Antibody design against a cysteine methyltransferase

This site mixes arginines and a lysine with an aspartate, leucines and prolines, spread over helices and loops. A binder has to accommodate both kinds of charge while fitting the nonpolar surface between them. The target is a cysteine methyltransferase from Actinomycetales, possibly a single domain of it, and the binder is an antibody Fv.

Target sequence: MDDVTVERVLRVVEAIPPGRVAAYGEVGQIVGVGPRLVGRILRTWGAGVPWWRVTNSYGDHPLLARALPHWEREGIVVKPNGRGCRMSGFGADLDQLRERARPGLSELDPS

Starting design: VH: DVQLKQSGSSLVQPSQSLSVTCTVSGFSLAEYIFHWVRQSPGKGLEWLGVILVNGKTVYNAAFISRLSITKDNSKSQVFFKMNSLQARDTAIYYCARTDFSDDYVSPMGYWGQGTSVTVSS VL: DIQVTQTPSSLSASLGGKVTITCKTSQDIEDELAWYQHKPGKGPRLLIHYAKKLAPGIPSRFSGSGSGRDYSFSISNLEPEDIATYYCLQEYKSVTFGGGTKLEIK

This is the structural model for those sequences.
């Protein structure tokens, strides 16, 4: 796993707006990697980025108890089953996320 | 080992209260969500309520007036109390935990052994 | 409240056969539907969640399908151990079990 791929994932996650979430697969789609690699990168190197804004495609978060203080601060509401948030209400717009991430990803391009 | 151990079976008089304790081990109680479900002869499985990681509760509307779910993280215990029992409340009562892992989040994946409750007529 | 209608209430089928159980919900539940197996003397066992995703360790002869308000669950190549009552469960808004389906194998 090369350092540029790790950094691209982290910069996309940094671009997720406060109060919004993105699925592992959505982050991966922007970077060009699979959702499992995104998850591994966040577990290994994600402590410094808003990892609480990344969920599975159903809005469920595997570290919900640790994510919850961040969600409360950002206004992300836990859905009735208590496992995560409603993607229909809190999912980030993927096109907007691409645009927000563009400056940080451009810094990593060789020139 | 993940274990949910429930308090034992009970015989309850009509209009009395039921208390069931679910004692957990093998994990930190504070990090998980706990449901209560019962199985009765006439209705099958019925969801009763849930206590969330932050301590907030959601109850089945049919039971909300007589149901209380609480927990004590320091004792690793979840408490279920139901008031005003009648014969129709005769059932097996279960506590159940969600399953959280790196790539997997599921509803009720770990269940207690069940507590048989009989309301005498 | 979300109503869940599970049909049929009982089934009888032969070993090696296939059965299908349906659940209909009173509103769109965005695939927040699970299927459970329940045998006497044991706690329920999760088979499928998110309408279609097999739980860990569950064989592929169990399957789920559907979306919106209409969901189905099937068991292929029926085995004696499949004798049980099966329940669907919605978790979109609170939690509601279906009425259950008793499966017998003759």

The structures and changes in binding described here are all computed, and none is measured. H: and L: mark the antibody's heavy and light chains, each numbered sequentially, and residues without a prefix belong to the target. Each mutant is made from, and compared with, the working design, meaning the best one so far.

1. What does H:S101D/L:E91S do to the starting design? H:Ser101 has no steady contact, while L:Glu91 forms a salt bridge with Arg83 and a backbone hydrogen bond with Asn81. The mutant is predicted to weaken binding greatly, and it cannot be placed reliably on the target. Removing the charge that pairs with Arg83 is a plausible cause, though the two replacements are not separated here.

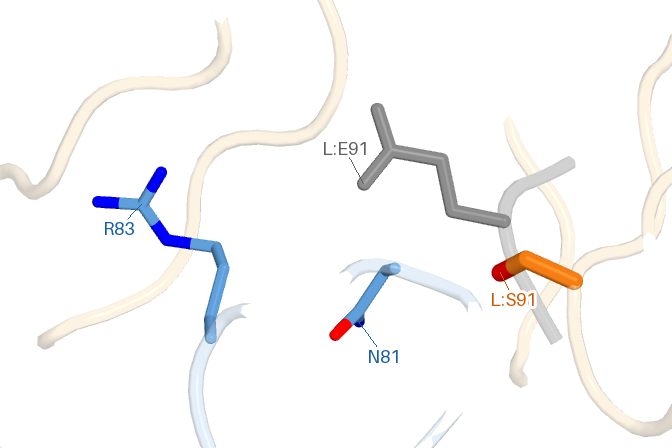
L:E91S beside Asn81 and Arg83, with the old side chain gray, the new one orange and target residues blue. The close-ups each come from a single predicted structure, whose polar contacts are dashed; some don't hold up in repeat predictions, and the text doesn't count them.

2. How does H:V58I/H:T98S fare? H:Val58 grazes Pro80, and H:Thr98 rests against Arg83. This is a much poorer predicted binder, with no dependable binding geometry. Serine lacks the threonine methyl group that may support Arg83, but the extra bulk at H:58 could also be responsible.

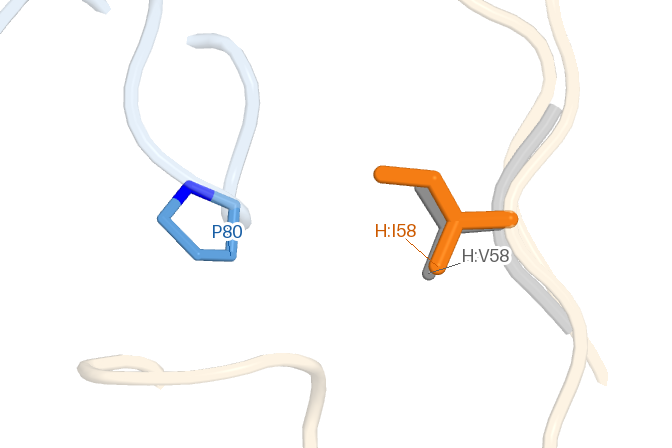
H:V58I near Pro80, with the mutant laid onto the earlier design's pose.

3. What comes of H:V53I? H:Val53, in CDR-H2, lies against the helical residue Ala65. The replacement is predicted to strengthen binding, and the mutant becomes the working design. Isoleucine keeps Ala65 and also reaches Leu64 and Leu68, while H:Asn54 loses its contact with Leu68. One extra carbon probably lets the side chain cover more of this hydrophobic patch.

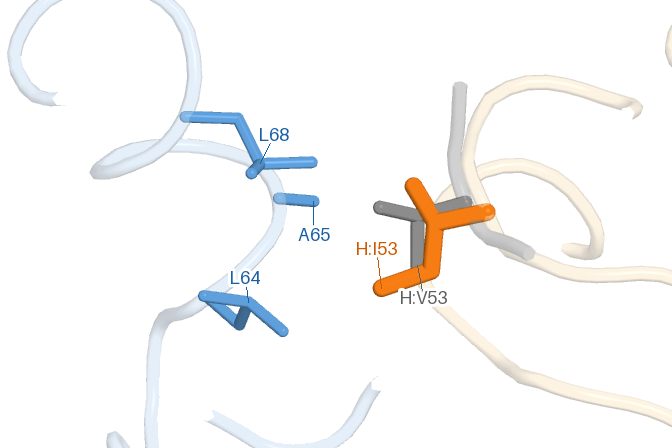
H:V53I with Leu64, Ala65 and Leu68.

4. What is the effect of H:A30T/L:E32H? H:Ala30 just brushes Ala65. L:Glu32 sits near the like charge of Asp60, but it forms salt bridges with Lys79, Arg83 and Arg86 and a hydrogen bond with Asn81. The mutant is expected to be a far weaker binder, and its placement is uncertain. Histidine cannot offer that basic cluster a negative charge, which is the likelier explanation, although the threonine may contribute.

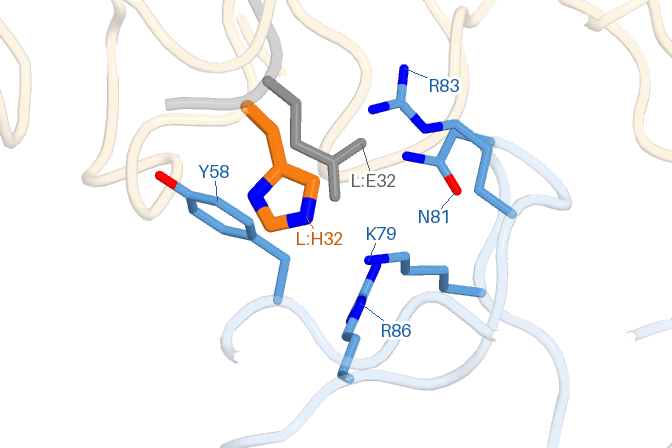
L:E32H among Tyr58, Lys79, Asn81, Arg83 and Arg86.

5. What happens with H:D103S? H:Asp103, in CDR-H3, forms a salt bridge with Arg36 in the working design, having paired with Arg43 at the start. Binding is predicted to weaken sharply, and no reliable complex emerges. The loop may need a negative charge facing these arginines, even without a fixed partner, and serine's hydroxyl is neutral.

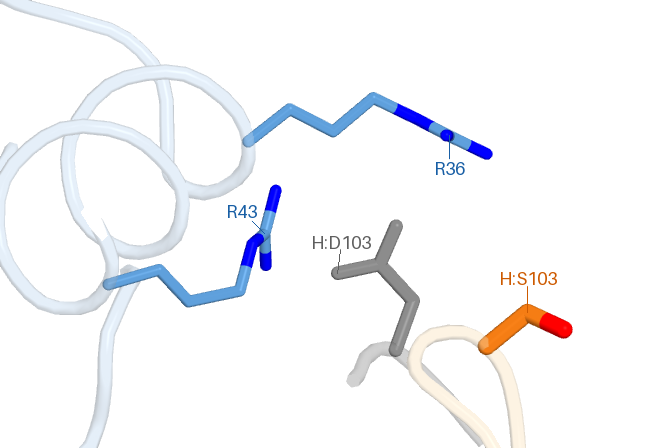
H:D103S with Arg36 and Arg43.

6. Where does H:L52Y lead? H:Leu52 sits against Gly82 in a target loop. The mutant is a far poorer predicted binder, without a trustworthy pose. Since glycine has no side chain, the antibody here approaches the target's backbone, which may leave too little room for a rigid aromatic ring.

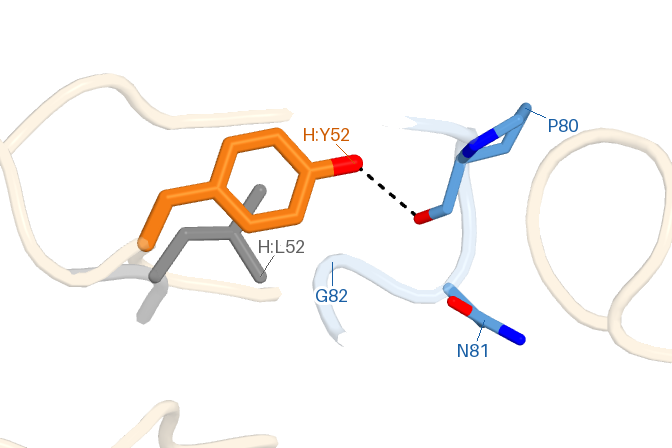
H:L52Y beside Pro80, Asn81 and Gly82.

7. How does L:Y92G compare? L:Tyr92 lies along Arg86 and makes a backbone hydrogen bond to it. Predicted binding is about the same, so the working design keeps tyrosine. Glycine loses the packing but retains the hydrogen bond, and L:Glu91 gains packing against Asn81. The backbone seems to matter more than the ring, or else the new contact compensates.

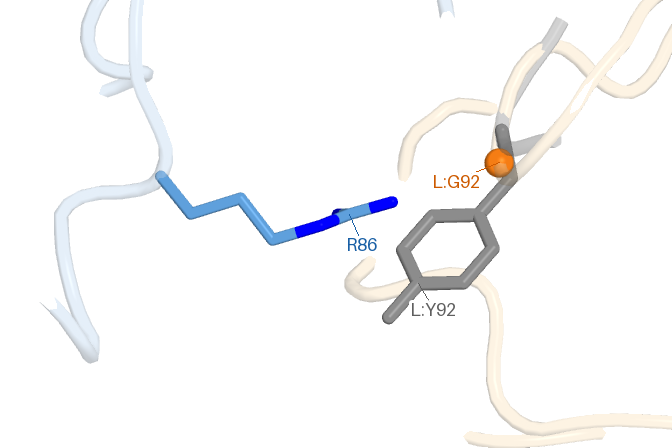
L:Y92G next to Arg86.

8. What follows from H:N54D/L:E91D? H:Asn54 now has no lasting contact, and L:Glu91 holds Arg83 by a salt bridge and Asn81 by a backbone hydrogen bond. The mutant is expected to be a stronger binder, and both replacements are carried forward. L:Asp91 preserves those interactions and also packs against Asn81, while H:Asp54 finds no steady partner. The shorter acid may fit more snugly, or the added negative charge may suit this basic site; the pair cannot tell us which.

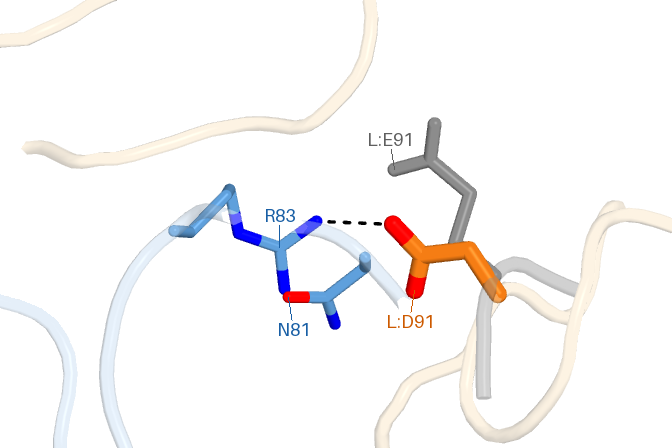
L:E91D with Asn81 and Arg83.

9. What about H:T98V/H:D102E? H:Thr98 makes no consistent contact in the current model, while H:Asp102 both packs against Arg43 and forms a salt bridge with it. The pair is predicted to strengthen binding and joins the working design. H:Val98 packs against Arg83, and H:Val105 gains contact with Pro62. H:Glu102 still lies against Arg43 but shows no salt bridge in this model, and H:Glu31 loses one with Arg66. Better nonpolar packing may outweigh those losses, though neither replacement can be credited alone.

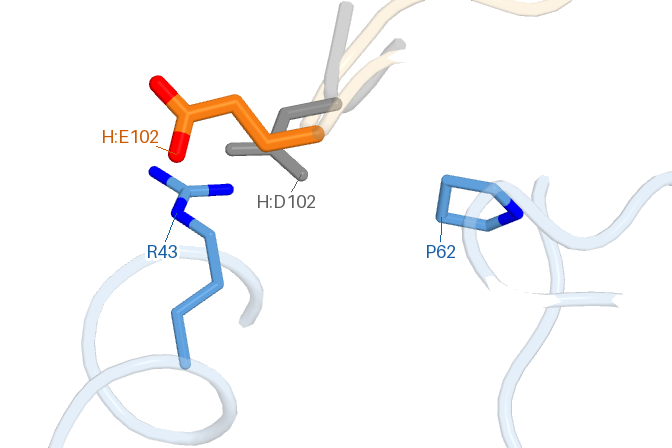
H:D102E with Arg43 and Pro62.

10. What does H:E31D bring? H:Glu31, in CDR-H1, rests on Ala65. The mutant is a comparable predicted binder and is not kept. Aspartate touches the same alanine and carries the same charge, so the length of this acid appears to matter little.

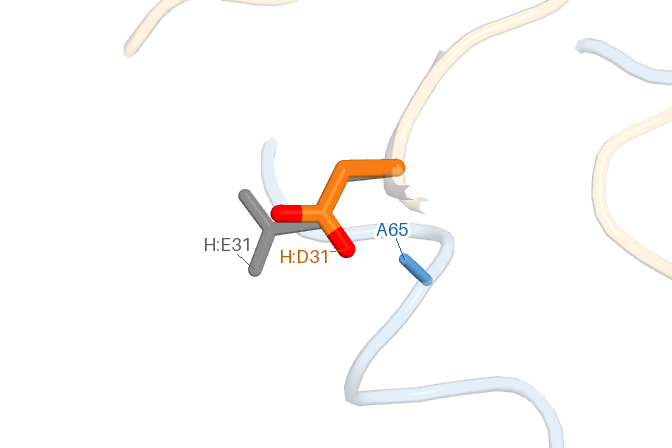
H:E31D beside Ala65.

11. How does H:I33V/L:V95I turn out? H:Ile33 packs against Gly82, and L:Val95 has no regular partner on the target. Predicted binding hardly changes, and the working design stays as it is. H:Val33 still meets Gly82, while L:Ile95 reaches Pro80. Either both replacements are tolerated or their effects cancel, so an extra contact need not mean an overall gain.

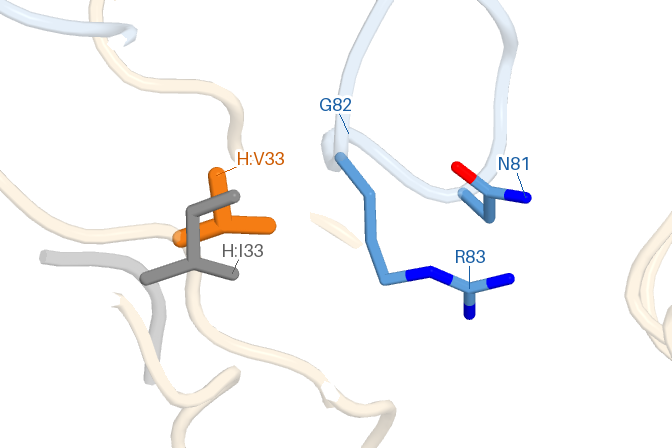
H:I33V near Asn81, Gly82 and Arg83.

12. What results from H:L52V/L:E32D? H:Leu52 lightly touches Asn81 and Gly82, and L:Glu32 bridges Lys79, Arg83 and Arg86 while lying close to Asp60. The mutant is expected to be a weaker binder and is set aside. H:Val52 keeps the same light contacts. L:Asp32 retains Arg83 and the hydrogen bond to Asn81 and escapes the like charge, but it loses Lys79 and Arg86. Glutamate's reach is probably needed to span the cluster, although the valine may share the cost.

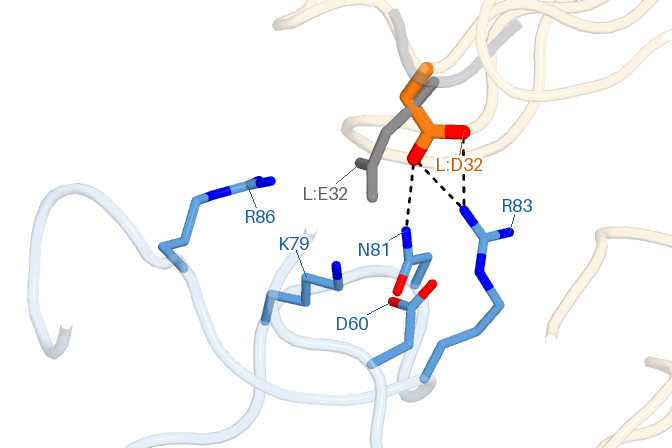
L:E32D among Asp60, Lys79, Asn81, Arg83 and Arg86.

13. What is the result of H:S106T/H:G109L? Both positions are in CDR-H3, where H:Ser106 only skims Arg83 and H:Gly109 has no steady contact. The mutant is a better predicted binder and takes over as the working design. Threonine skims Arg83 just as serine does, and leucine finds no target partner, so the contacts do not explain the gain. One or both replacements might help hold the loop in shape.

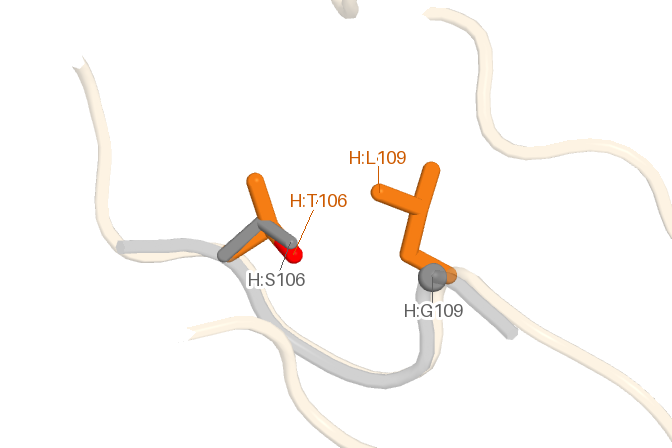
H:S106T/H:G109L, with no target residue close enough to be drawn.

14. How does H:S101Y/L:E30V perform? H:Ser101 is in marginal contact with Pro62, as is L:Glu30 with Arg86 and Ser88. The pair is predicted to weaken binding and is dropped. Tyrosine gains nothing more from Pro62, and valine only grazes Tyr58. Meanwhile H:Phe100 loses its packing on Arg83, and L:Glu32 loses its salt bridge with Arg86. Added bulk or lost charge at the rim may be disturbing more central neighbors.

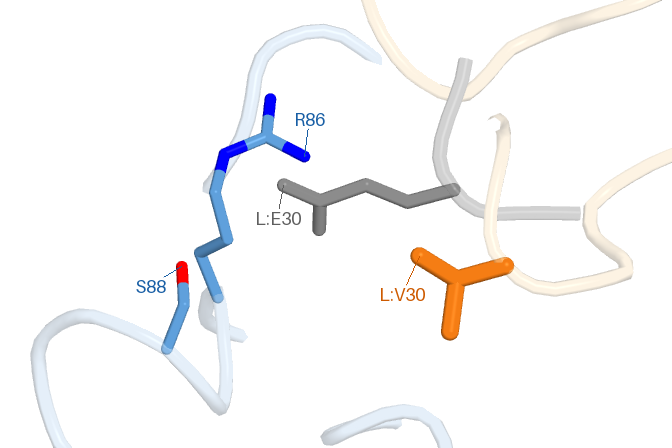
L:E30V with Arg86 and Ser88.

15. What does H:F100I/L:D91V do? H:Phe100 packs against Pro62, Leu64 and Arg83, while L:Asp91 contacts Asn81 and pairs with the charge of Arg83. The mutant is expected to be a much weaker binder, and its position on the target is unresolved. Arg83 is deprived of an aromatic neighbor and an acidic partner at once, and either loss could account for the result.

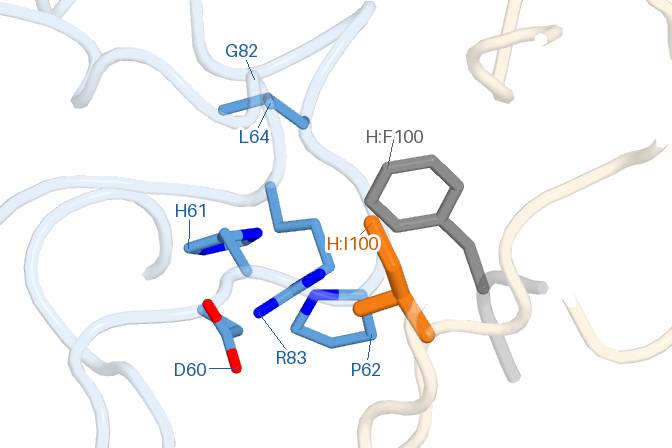
H:F100I among Asp60, His61, Pro62, Leu64, Gly82 and Arg83.

16. What does H:S101D do by itself? H:Ser101 makes only glancing contact with Pro62. Predicted binding is essentially unchanged, and serine stays. Aspartate touches Pro62 just as lightly, and H:Asp103 regains a salt bridge with Arg36 without an overall benefit. This tolerance points to L:E91S as the trouble in mutant 1, although the surrounding design has changed since then.

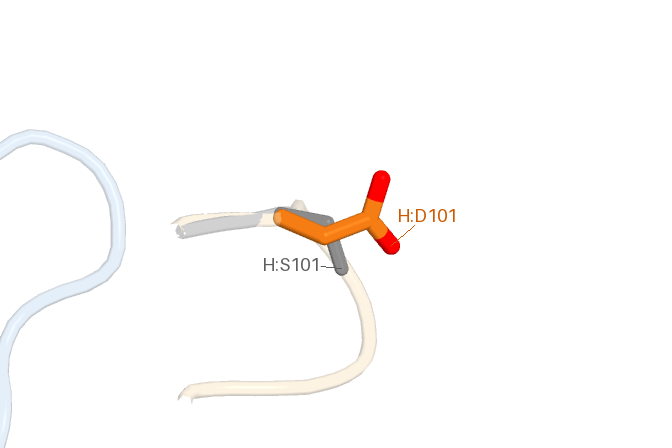
H:S101D, with no target residue near enough to appear.

17. And how does H:F100I/H:S101D fare? H:Phe100 lies against Pro62, Leu64 and Arg83, and its neighbor H:Ser101 brushes Pro62. The mutant is a much poorer predicted binder, with no credible placement on the target. Because H:S101D alone makes little difference to this same design, H:F100I is the likely cause. Isoleucine is hydrophobic too, but it probably cannot cover all three residues as the broad, flat ring does.

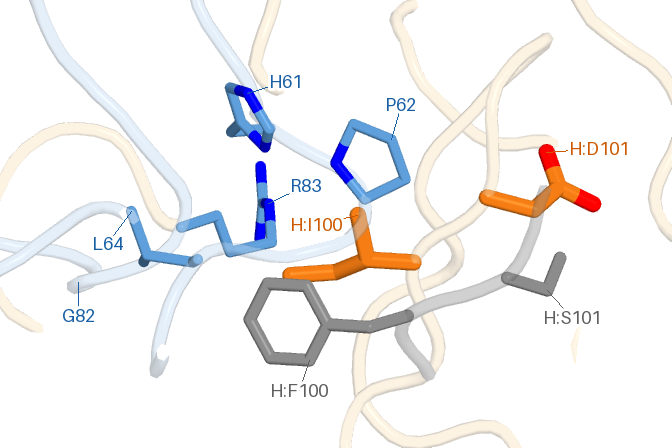
H:F100I/H:S101D near His61, Pro62, Leu64, Gly82 and Arg83, with the mutant laid onto the earlier design's pose.

The best design overall is mutant 13, which carries H:V53I/H:N54D/H:T98V/H:D102E/H:S106T/H:G109L/L:E91D. It is a far better predicted binder than the starting design, and its interface is modelled with confidence.

Final design: VH: DVQLKQSGSSLVQPSQSLSVTCTVSGFSLAEYIFHWVRQSPGKGLEWLGVILIDGKTVYNAAFISRLSITKDNSKSQVFFKMNSLQARDTAIYYCARVDFSEDYVTPMLYWGQGTSVTVSS VL: DIQVTQTPSSLSASLGGKVTITCKTSQDIEDELAWYQHKPGKGPRLLIHYAKKLAPGIPSRFSGSGSGRDYSFSISNLEPEDIATYYCLQDYKSVTFGGGTKLEIK

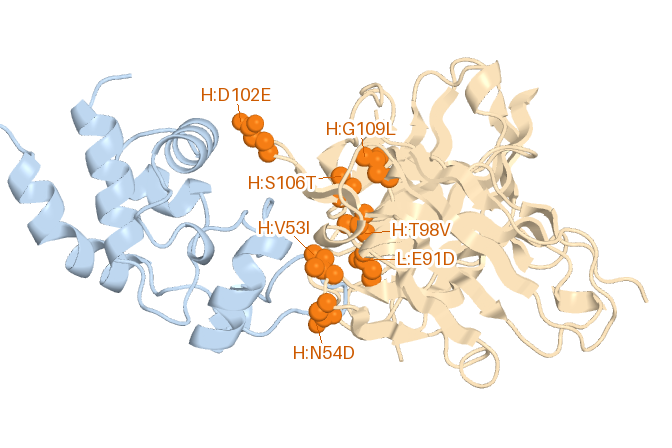
The whole final complex, with the target pale blue, the binder pale orange and the side chains that differ from the start as orange spheres.

The predictions favor a binder that surrounds Arg83 with both charge and packing. The charge comes from a long glutamate at L:32, which also reaches Lys79 and Arg86, and from an acid at L:91, where the best design has aspartate. The packing comes from the ring of H:Phe100, supported by H:Val98 and H:Val105. Isoleucine is favored at H:53 for the patch of Leu64, Ala65 and Leu68, and an acid at H:103 facing Arg36 and Arg43. In the final model H:Glu102 does form a salt bridge with Arg43. L:Tyr50, never varied, hydrogen-bonds to Asn56 and Asp60 and packs against Tyr58.

There appears to be some freedom at H:31, H:33, L:92 and L:95, and H:101 accepts serine or aspartate. The predictions argue against tyrosine at H:52, isoleucine at H:100 and loss of the charge at H:103. On the less certain evidence of paired replacements, they also disfavor shortening the acid at L:32 or removing the negative charge at L:32 or L:91.